User: The target is a YecA family protein from Gammaproteobacteria.

Target sequence: MLSPAELHGCLCGLLGGGLRGGEEALMAELEQALDISLHGSMADAVGTLRARAVESIGEGSFDFQPLLPDEELELSQRIEAMAQWCRGFLSGYAQARVKSEGQGDAVLPDSAEALRDFAAISQAAIDDDEEEDSNAAEEAYYELYEYLRVAAMNVMLDAGVGGDAPVPRSNDG

Starting minibinder: KRIYIKPNEDSIDILYKVYVIISADDGESDDALEELEEIFDEFQESDDEEEKEKLLKEFLKLFFEYYPISDSVKRILLSYLD

Here is the predicted structure of the unmutated complex.
Amino acid sequence: MLSPAELHGCLCGLLGGGLRGGEEALMAELEQALDISLHGSMADAVGTLRARAVESIGEGSFDFQPLLPDEELELSQRIEAMAQWCRGFLSGYAQARVKSEGQGDAVLPDSAEALRDFAAISQAAIDDDEEEDSNAAEEAYYELYEYLRVAAMNVMLDAGVGGDAPVPRSNDG
Amino acid sequence: KRIYIKPNEDSIDILYKVYVIISADDGESDDALEELEEIFDEFQESDDEEEKEKLLKEFLKLFFEYYPISDSVKRILLSYLD
């Protein structure tokens, strides 16, 4: 059963790996990267998620959010979803890079760092069941969440998602 | 308690592919790629679950040794690969 987190991660990874083109191209690459078949309401959801990712990164809005469960799920389930999101991202990124066959430049240092970090997060777990309610673990999860959100956005920005220009200069105020 | 790296063999194929992509543009990574490829091949050929677990840990340790994670994430995720 494909998780929403893994699907959204893979969509973002395809975009971050350089996949451009329309919704049909994205659907085909998602099916290949995840070895799945998309149809019906799931295909509609993919179209919506793609549009939102492109919009959230363009125009300097910076409100991109990975599709991860909220605080109603136990921390262990949220960590598992985050790991699945990162696994999806890596799969999509790799798929997009293979399709370009070196047509693009070398992987940028910041993107390579994000990929290494996502590799580690894809292996993340919490200490067994007994300590799921620790406040320190909750804070660690949200630090990872914030890191993941920003890092994914930067990889996609560097790939040109949402515009033709490099990442805009941020307002220092 | 904390969030830590727990080896997961389901991701080793993807990690290997990502590593190859990251290292393809770096001439110094040829030796690293050969070492990781050897461990990956041994993992894929092994029928011994205890040996596979050791190989997976060795693969991940070497992977992150050649391409370390950022300080931001390292501060949060404790290494479990010691």

Reply: All structures and binding effects here are computed predictions, not experimental measurements.

User: What does Y4->R + V73->R do to the binder? Y4 lies along target A125, I126 and D127, and V73 meets target D117 and Y147.

Reply: This design is predicted to bind much more weakly. No reliable binding arrangement emerges, and the pair alone cannot show which change is responsible.

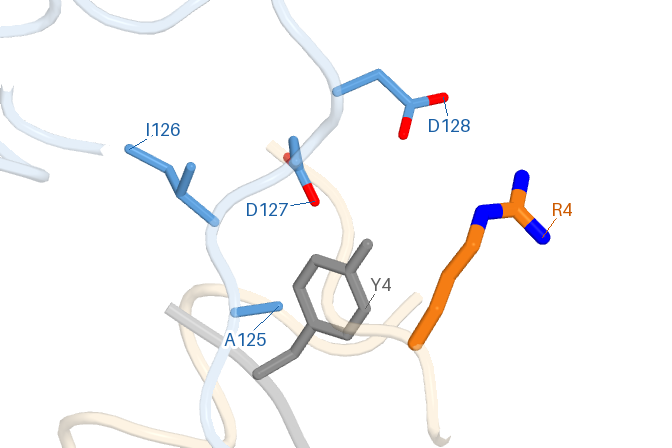
Y4->R overlaid on the earlier pose near target A125 to D128, with the old side chain gray, the new orange and target residues blue. These views use one predicted model apiece and draw its polar contacts as dashes; only those that persist from model to model count as bonds in the text.

User: What about I12->G? Binder I12 has no consistent target contact.

Reply: It is predicted to diminish binding. G12 makes none either, while binder F63 loses target A119 and other contacts form. Glycine may destabilize the first helix.

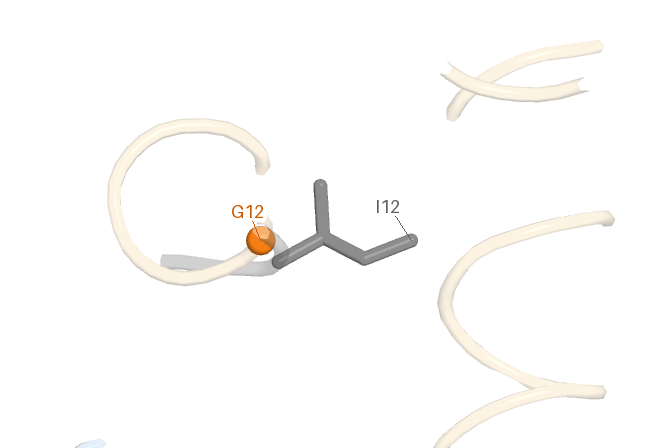
I12->G, with no target residue close enough to draw.

User: And I21->W + L77->I? I21 touches target A94 and R97, and L77 touches target A120 and I121.

Reply: The pair is predicted to be damaging. W21 adds target V98, while I77 trades target A120 for L144. Either shape may fit less well, despite the new contacts.

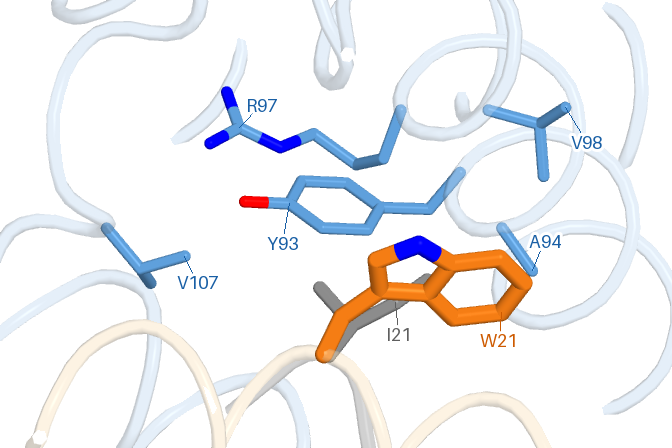
I21->W near target A94, R97 and V98.

User: How does N8->A + F63->Y fare? N8's backbone hydrogen-bonds to target Q123, and F63 rests on target A119.

Reply: It is predicted to bind more weakly. Both interactions persist, so the contacts leave this unexplained.

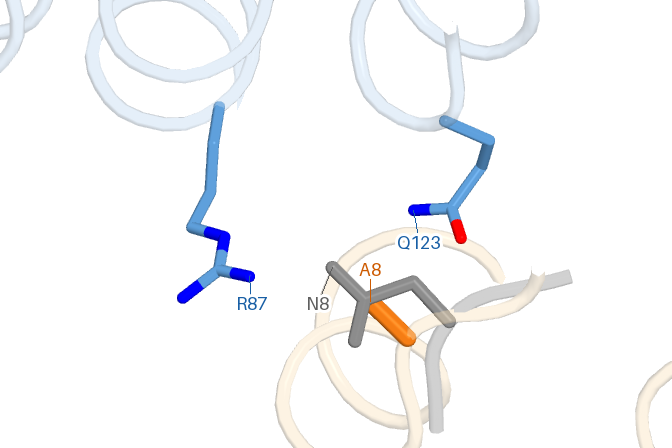
N8->A beside target R87 and Q123.

User: What about V18->I + R75->L? V18 touches target L90, and R75 forms a salt bridge with target E143.

Reply: Together they are predicted to diminish binding. I18 adds target L115, but L75 has no lasting contact. Losing the charge pair plausibly outweighs the extra packing.

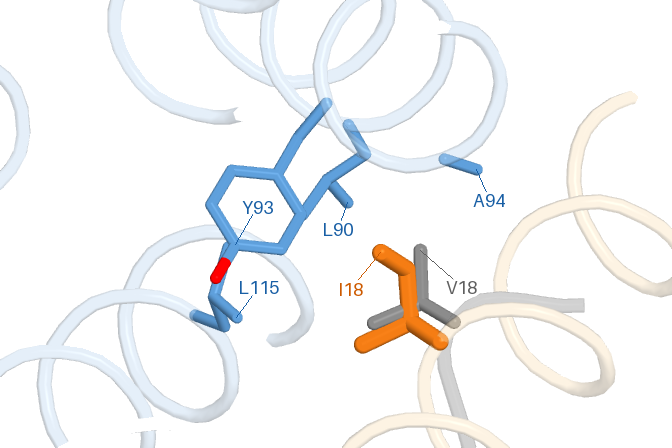
V18->I near target L90 and L115.

User: And I14->F? I14 sits against target L90 and S91.

Reply: This change is predicted to be damaging. F14 trades target S91 for R87, and binder N8 and L60 both lose target Q123. The bulky ring may shift how the helix sits.

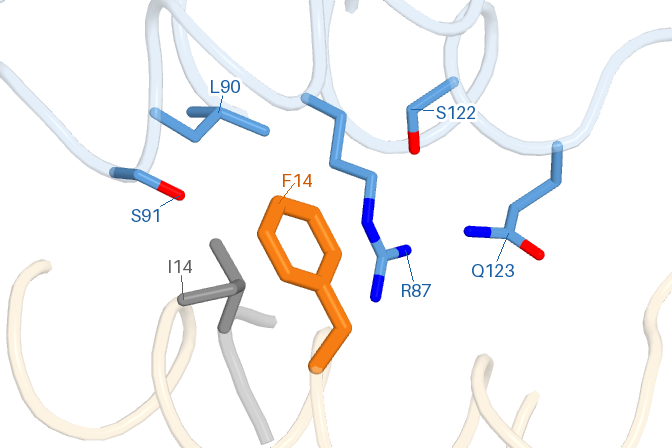
I14->F among target R87, L90, S91 and Q123.

User: What does V73->R do alone, where valine meets target D117 and Y147?

Reply: The design is predicted to bind far more weakly, again with no dependable placement. Despite the nearby acid, this site probably lacks room for a long, charged side chain.

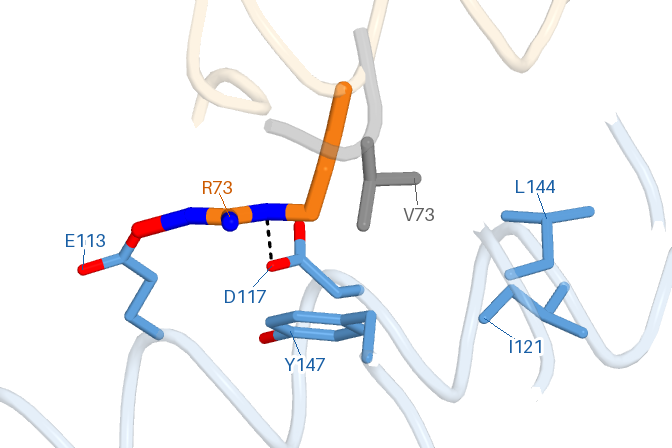
V73->R near target D117, I121 and Y147.

User: How about R2->P? R2, in the binder's opening loop, only grazes target A125, I126 and D127.

Reply: It is predicted to boost binding, and this design replaces the starting one as the incumbent. P2 brushes target A125 and I126, while binder Y4 gains a hydrogen bond to target D127. Proline may hold the loop in a useful shape.

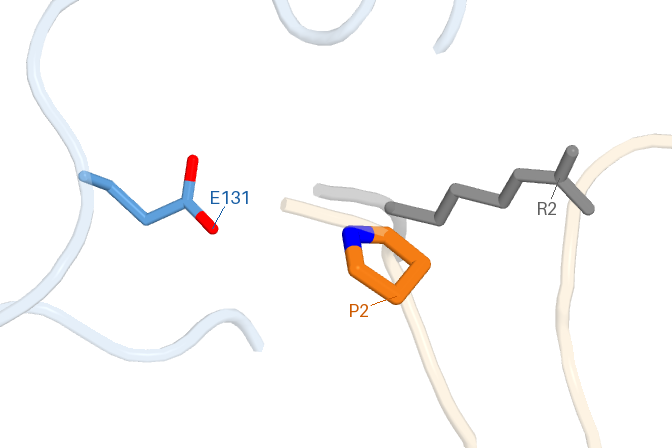
R2->P near target E131.

User: On that incumbent, what about K1->P + Y4->I? K1 skims target residues including E130 to E132, and Y4 contacts target A125 to D127.

Reply: The pair is predicted to diminish binding. P1 only grazes target E130. I4 keeps the backbone bond to target A125 but loses the D127 hydrogen bond and some packing. Losing either the tyrosine or a positive charge near acids could matter.

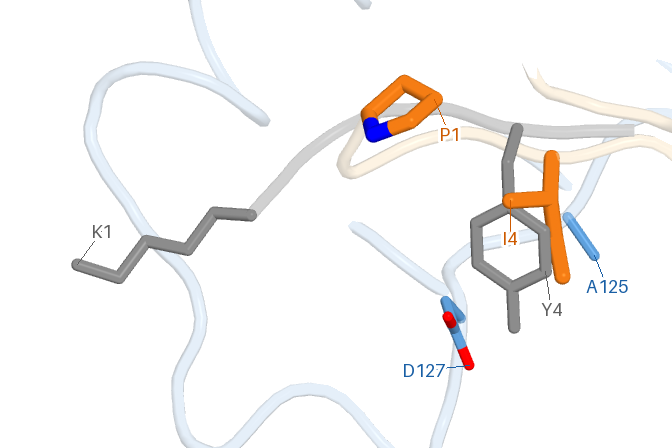
K1->P + Y4->I near target A125 and D127, with the old binder overlaid on the new pose.

User: And I5->V + I76->F? I5 lightly touches target A120 and Q123, and I76 nestles against target A140, E143 and L144.

Reply: This is predicted to be severely damaging. V5 brushes only target Q123, and F76 keeps the same partners. The ring may crowd the target helix, though neither change is isolated.

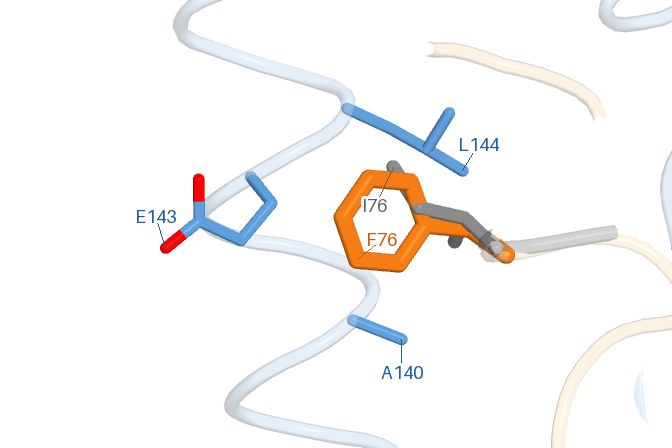
I76->F against target A140, E143 and L144.

User: What about S72->R? S72, in the fourth helix, touches target Y147.

Reply: The design is predicted to bind more weakly. R72 still touches that tyrosine, and the contacts offer no explanation.

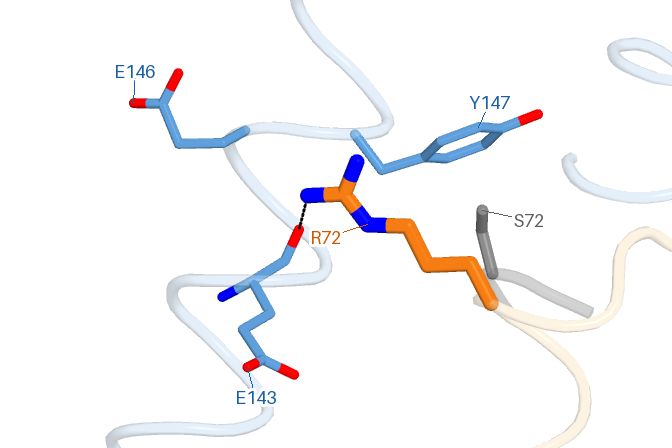
S72->R near target E143, E146 and Y147.

User: How does I12->G fare with P2 in place? Binder I12 still lacks a regular target partner.

Reply: Again it is predicted to diminish binding. G12 gains no partner, and contacts shift elsewhere, with binder N8 losing its bond to target Q123. Both results suggest that I12 supports the binder's fold.

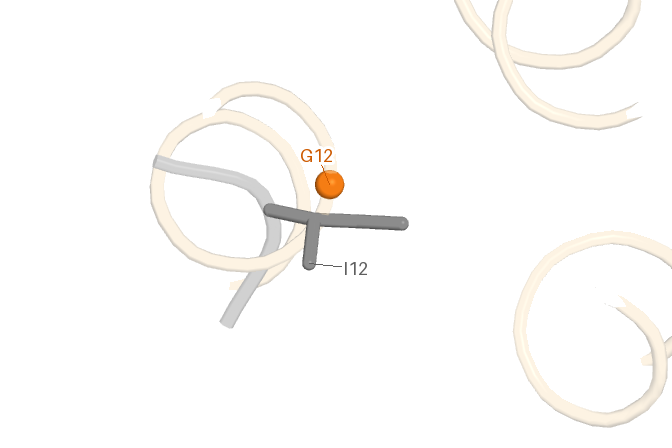
I12->G, with no target residue within drawing range.

User: And P2->A, where proline brushes target A125 and I126?

Reply: That is predicted to be damaging. A2 gains a backbone hydrogen bond to target D127, but binder Y4 loses its own bond there. Proline outdoes both arginine and alanine, perhaps because its rigidity positions Y4.

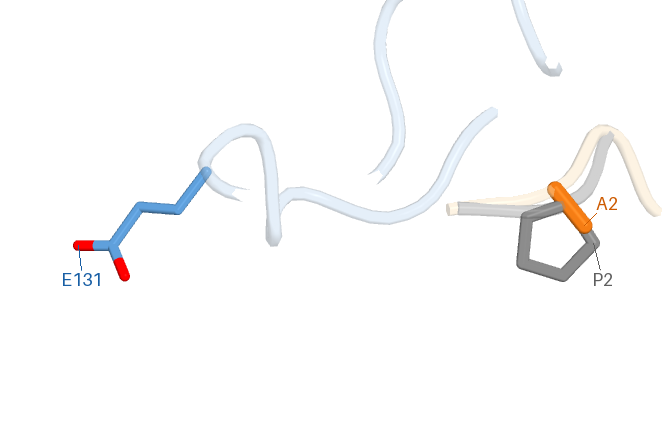
P2->A near target E131.

User: What about V18->I + I22->L? In the incumbent, V18 touches target L90 and L115, and I22 also touches L115.

Reply: This design is predicted to bind more tightly and becomes the incumbent. I18 keeps both partners, while L22 moves to target A112. Together they may fill this hydrophobic surface better, but neither earns the credit alone.

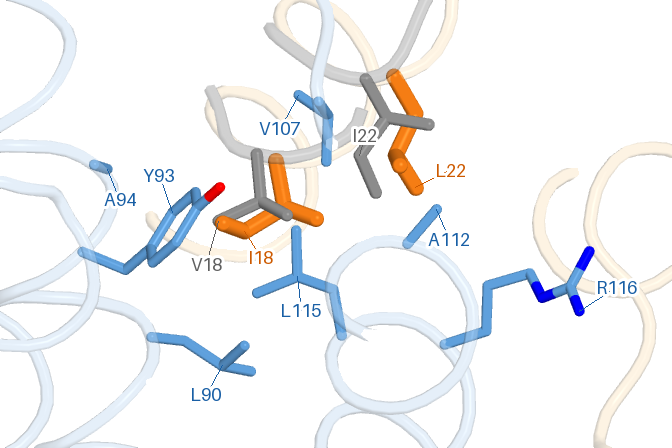
V18->I + I22->L near target L90, A112 and L115.

User: What does Y4->I do by itself? Y4 still lies along target A125 to D127, hydrogen-bonding to both ends.

Reply: It is predicted to diminish binding. I4 retains the backbone bond to target A125 and touches D127, but loses the D127 hydrogen bond and the packing against A125 and I126. Tyrosine's ring and hydroxyl probably both contribute.

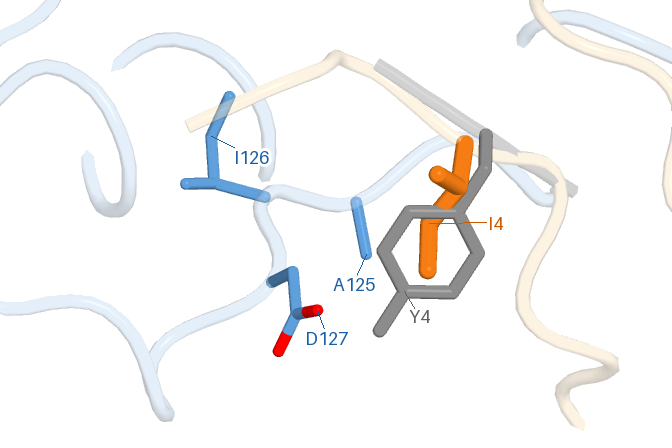
Y4->I beside target A125, I126 and D127.

User: And I14->F + I76->K? I14 now meets target R87, L90 and S91, and I76 meets target A140, E143 and L144.

Reply: The design is predicted to bind much more weakly. F14 loses target S91, while K76 keeps its neighbors and adds a salt bridge to target E143. I14->F alone costs less in an earlier design, suggesting that lysine suits this largely hydrophobic site poorly despite the bridge.

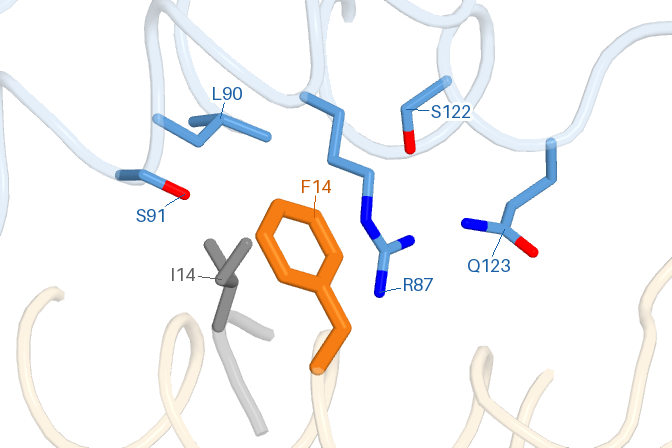
I14->F near target R87, L90 and S91.

User: How about I14->P + D25->S? I14 touches target R87, L90 and S91. D25 touches target A106 and V107, hydrogen-bonding to the latter's backbone.

Reply: The pair is predicted to be advantageous and is carried forward. P14 keeps target L90 and S91, S25 preserves aspartate's contacts, and binder S11 gains a hydrogen bond to target S122. Compact proline may let the helix settle closer, or neutral serine may be easier to bury. The two effects cannot be separated.

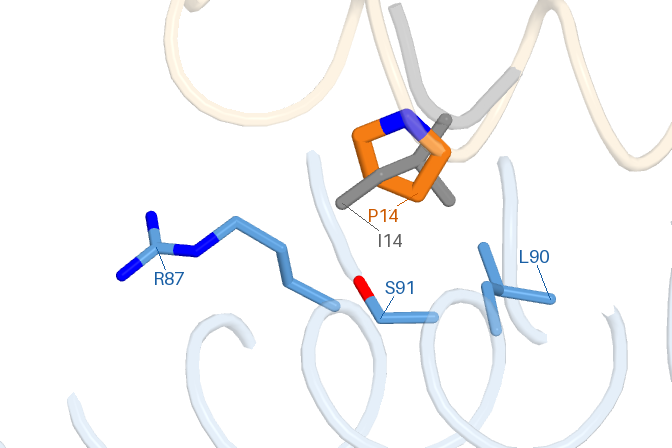
I14->P beside target R87, L90 and S91.

User: Which design is best overall?

Reply: The incumbent, carrying R2->P + I14->P + V18->I + I22->L + D25->S, is predicted to bind far more tightly than the start.

Its sequence: KPIYIKPNEDSIDPLYKIYVILSASDGESDDALEELEEIFDEFQESDDEEEKEKLLKEFLKLFFEYYPISDSVKRILLSYLD

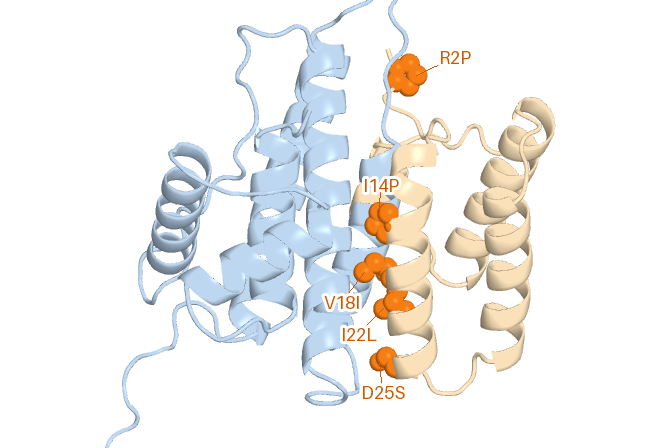
The final complex, with the target pale blue, the binder pale orange and changed side chains as orange spheres.

User: What does this target want from a binder?

Reply: The predictions favor an opening loop with proline at 2, hydrophobic I3 against target I79, Y141 and L144, and tyrosine at 4 reaching target D127. The backbones of binder Y4 and K6 pair with target A125 and Q123.

In the first helix, they favor aliphatic I18 with L22 over target L90, L115 and A112, and compact P14 with small, polar S25, each supported only as a pair. Further along, binder F63 and F64 cover target A119 and S70 bonds to target D117. Binder V73, I76 and L77 supply medium-sized hydrophobic side chains, beside R75's salt bridge to target E143.

The predictions argue against arginine at binder 72 and especially 73, glycine at 12, phenylalanine at 14 and isoleucine at 4. Paired changes also cast doubt on aromatic or positively charged residues at 76. An extra contact alone is no sign of tighter predicted binding.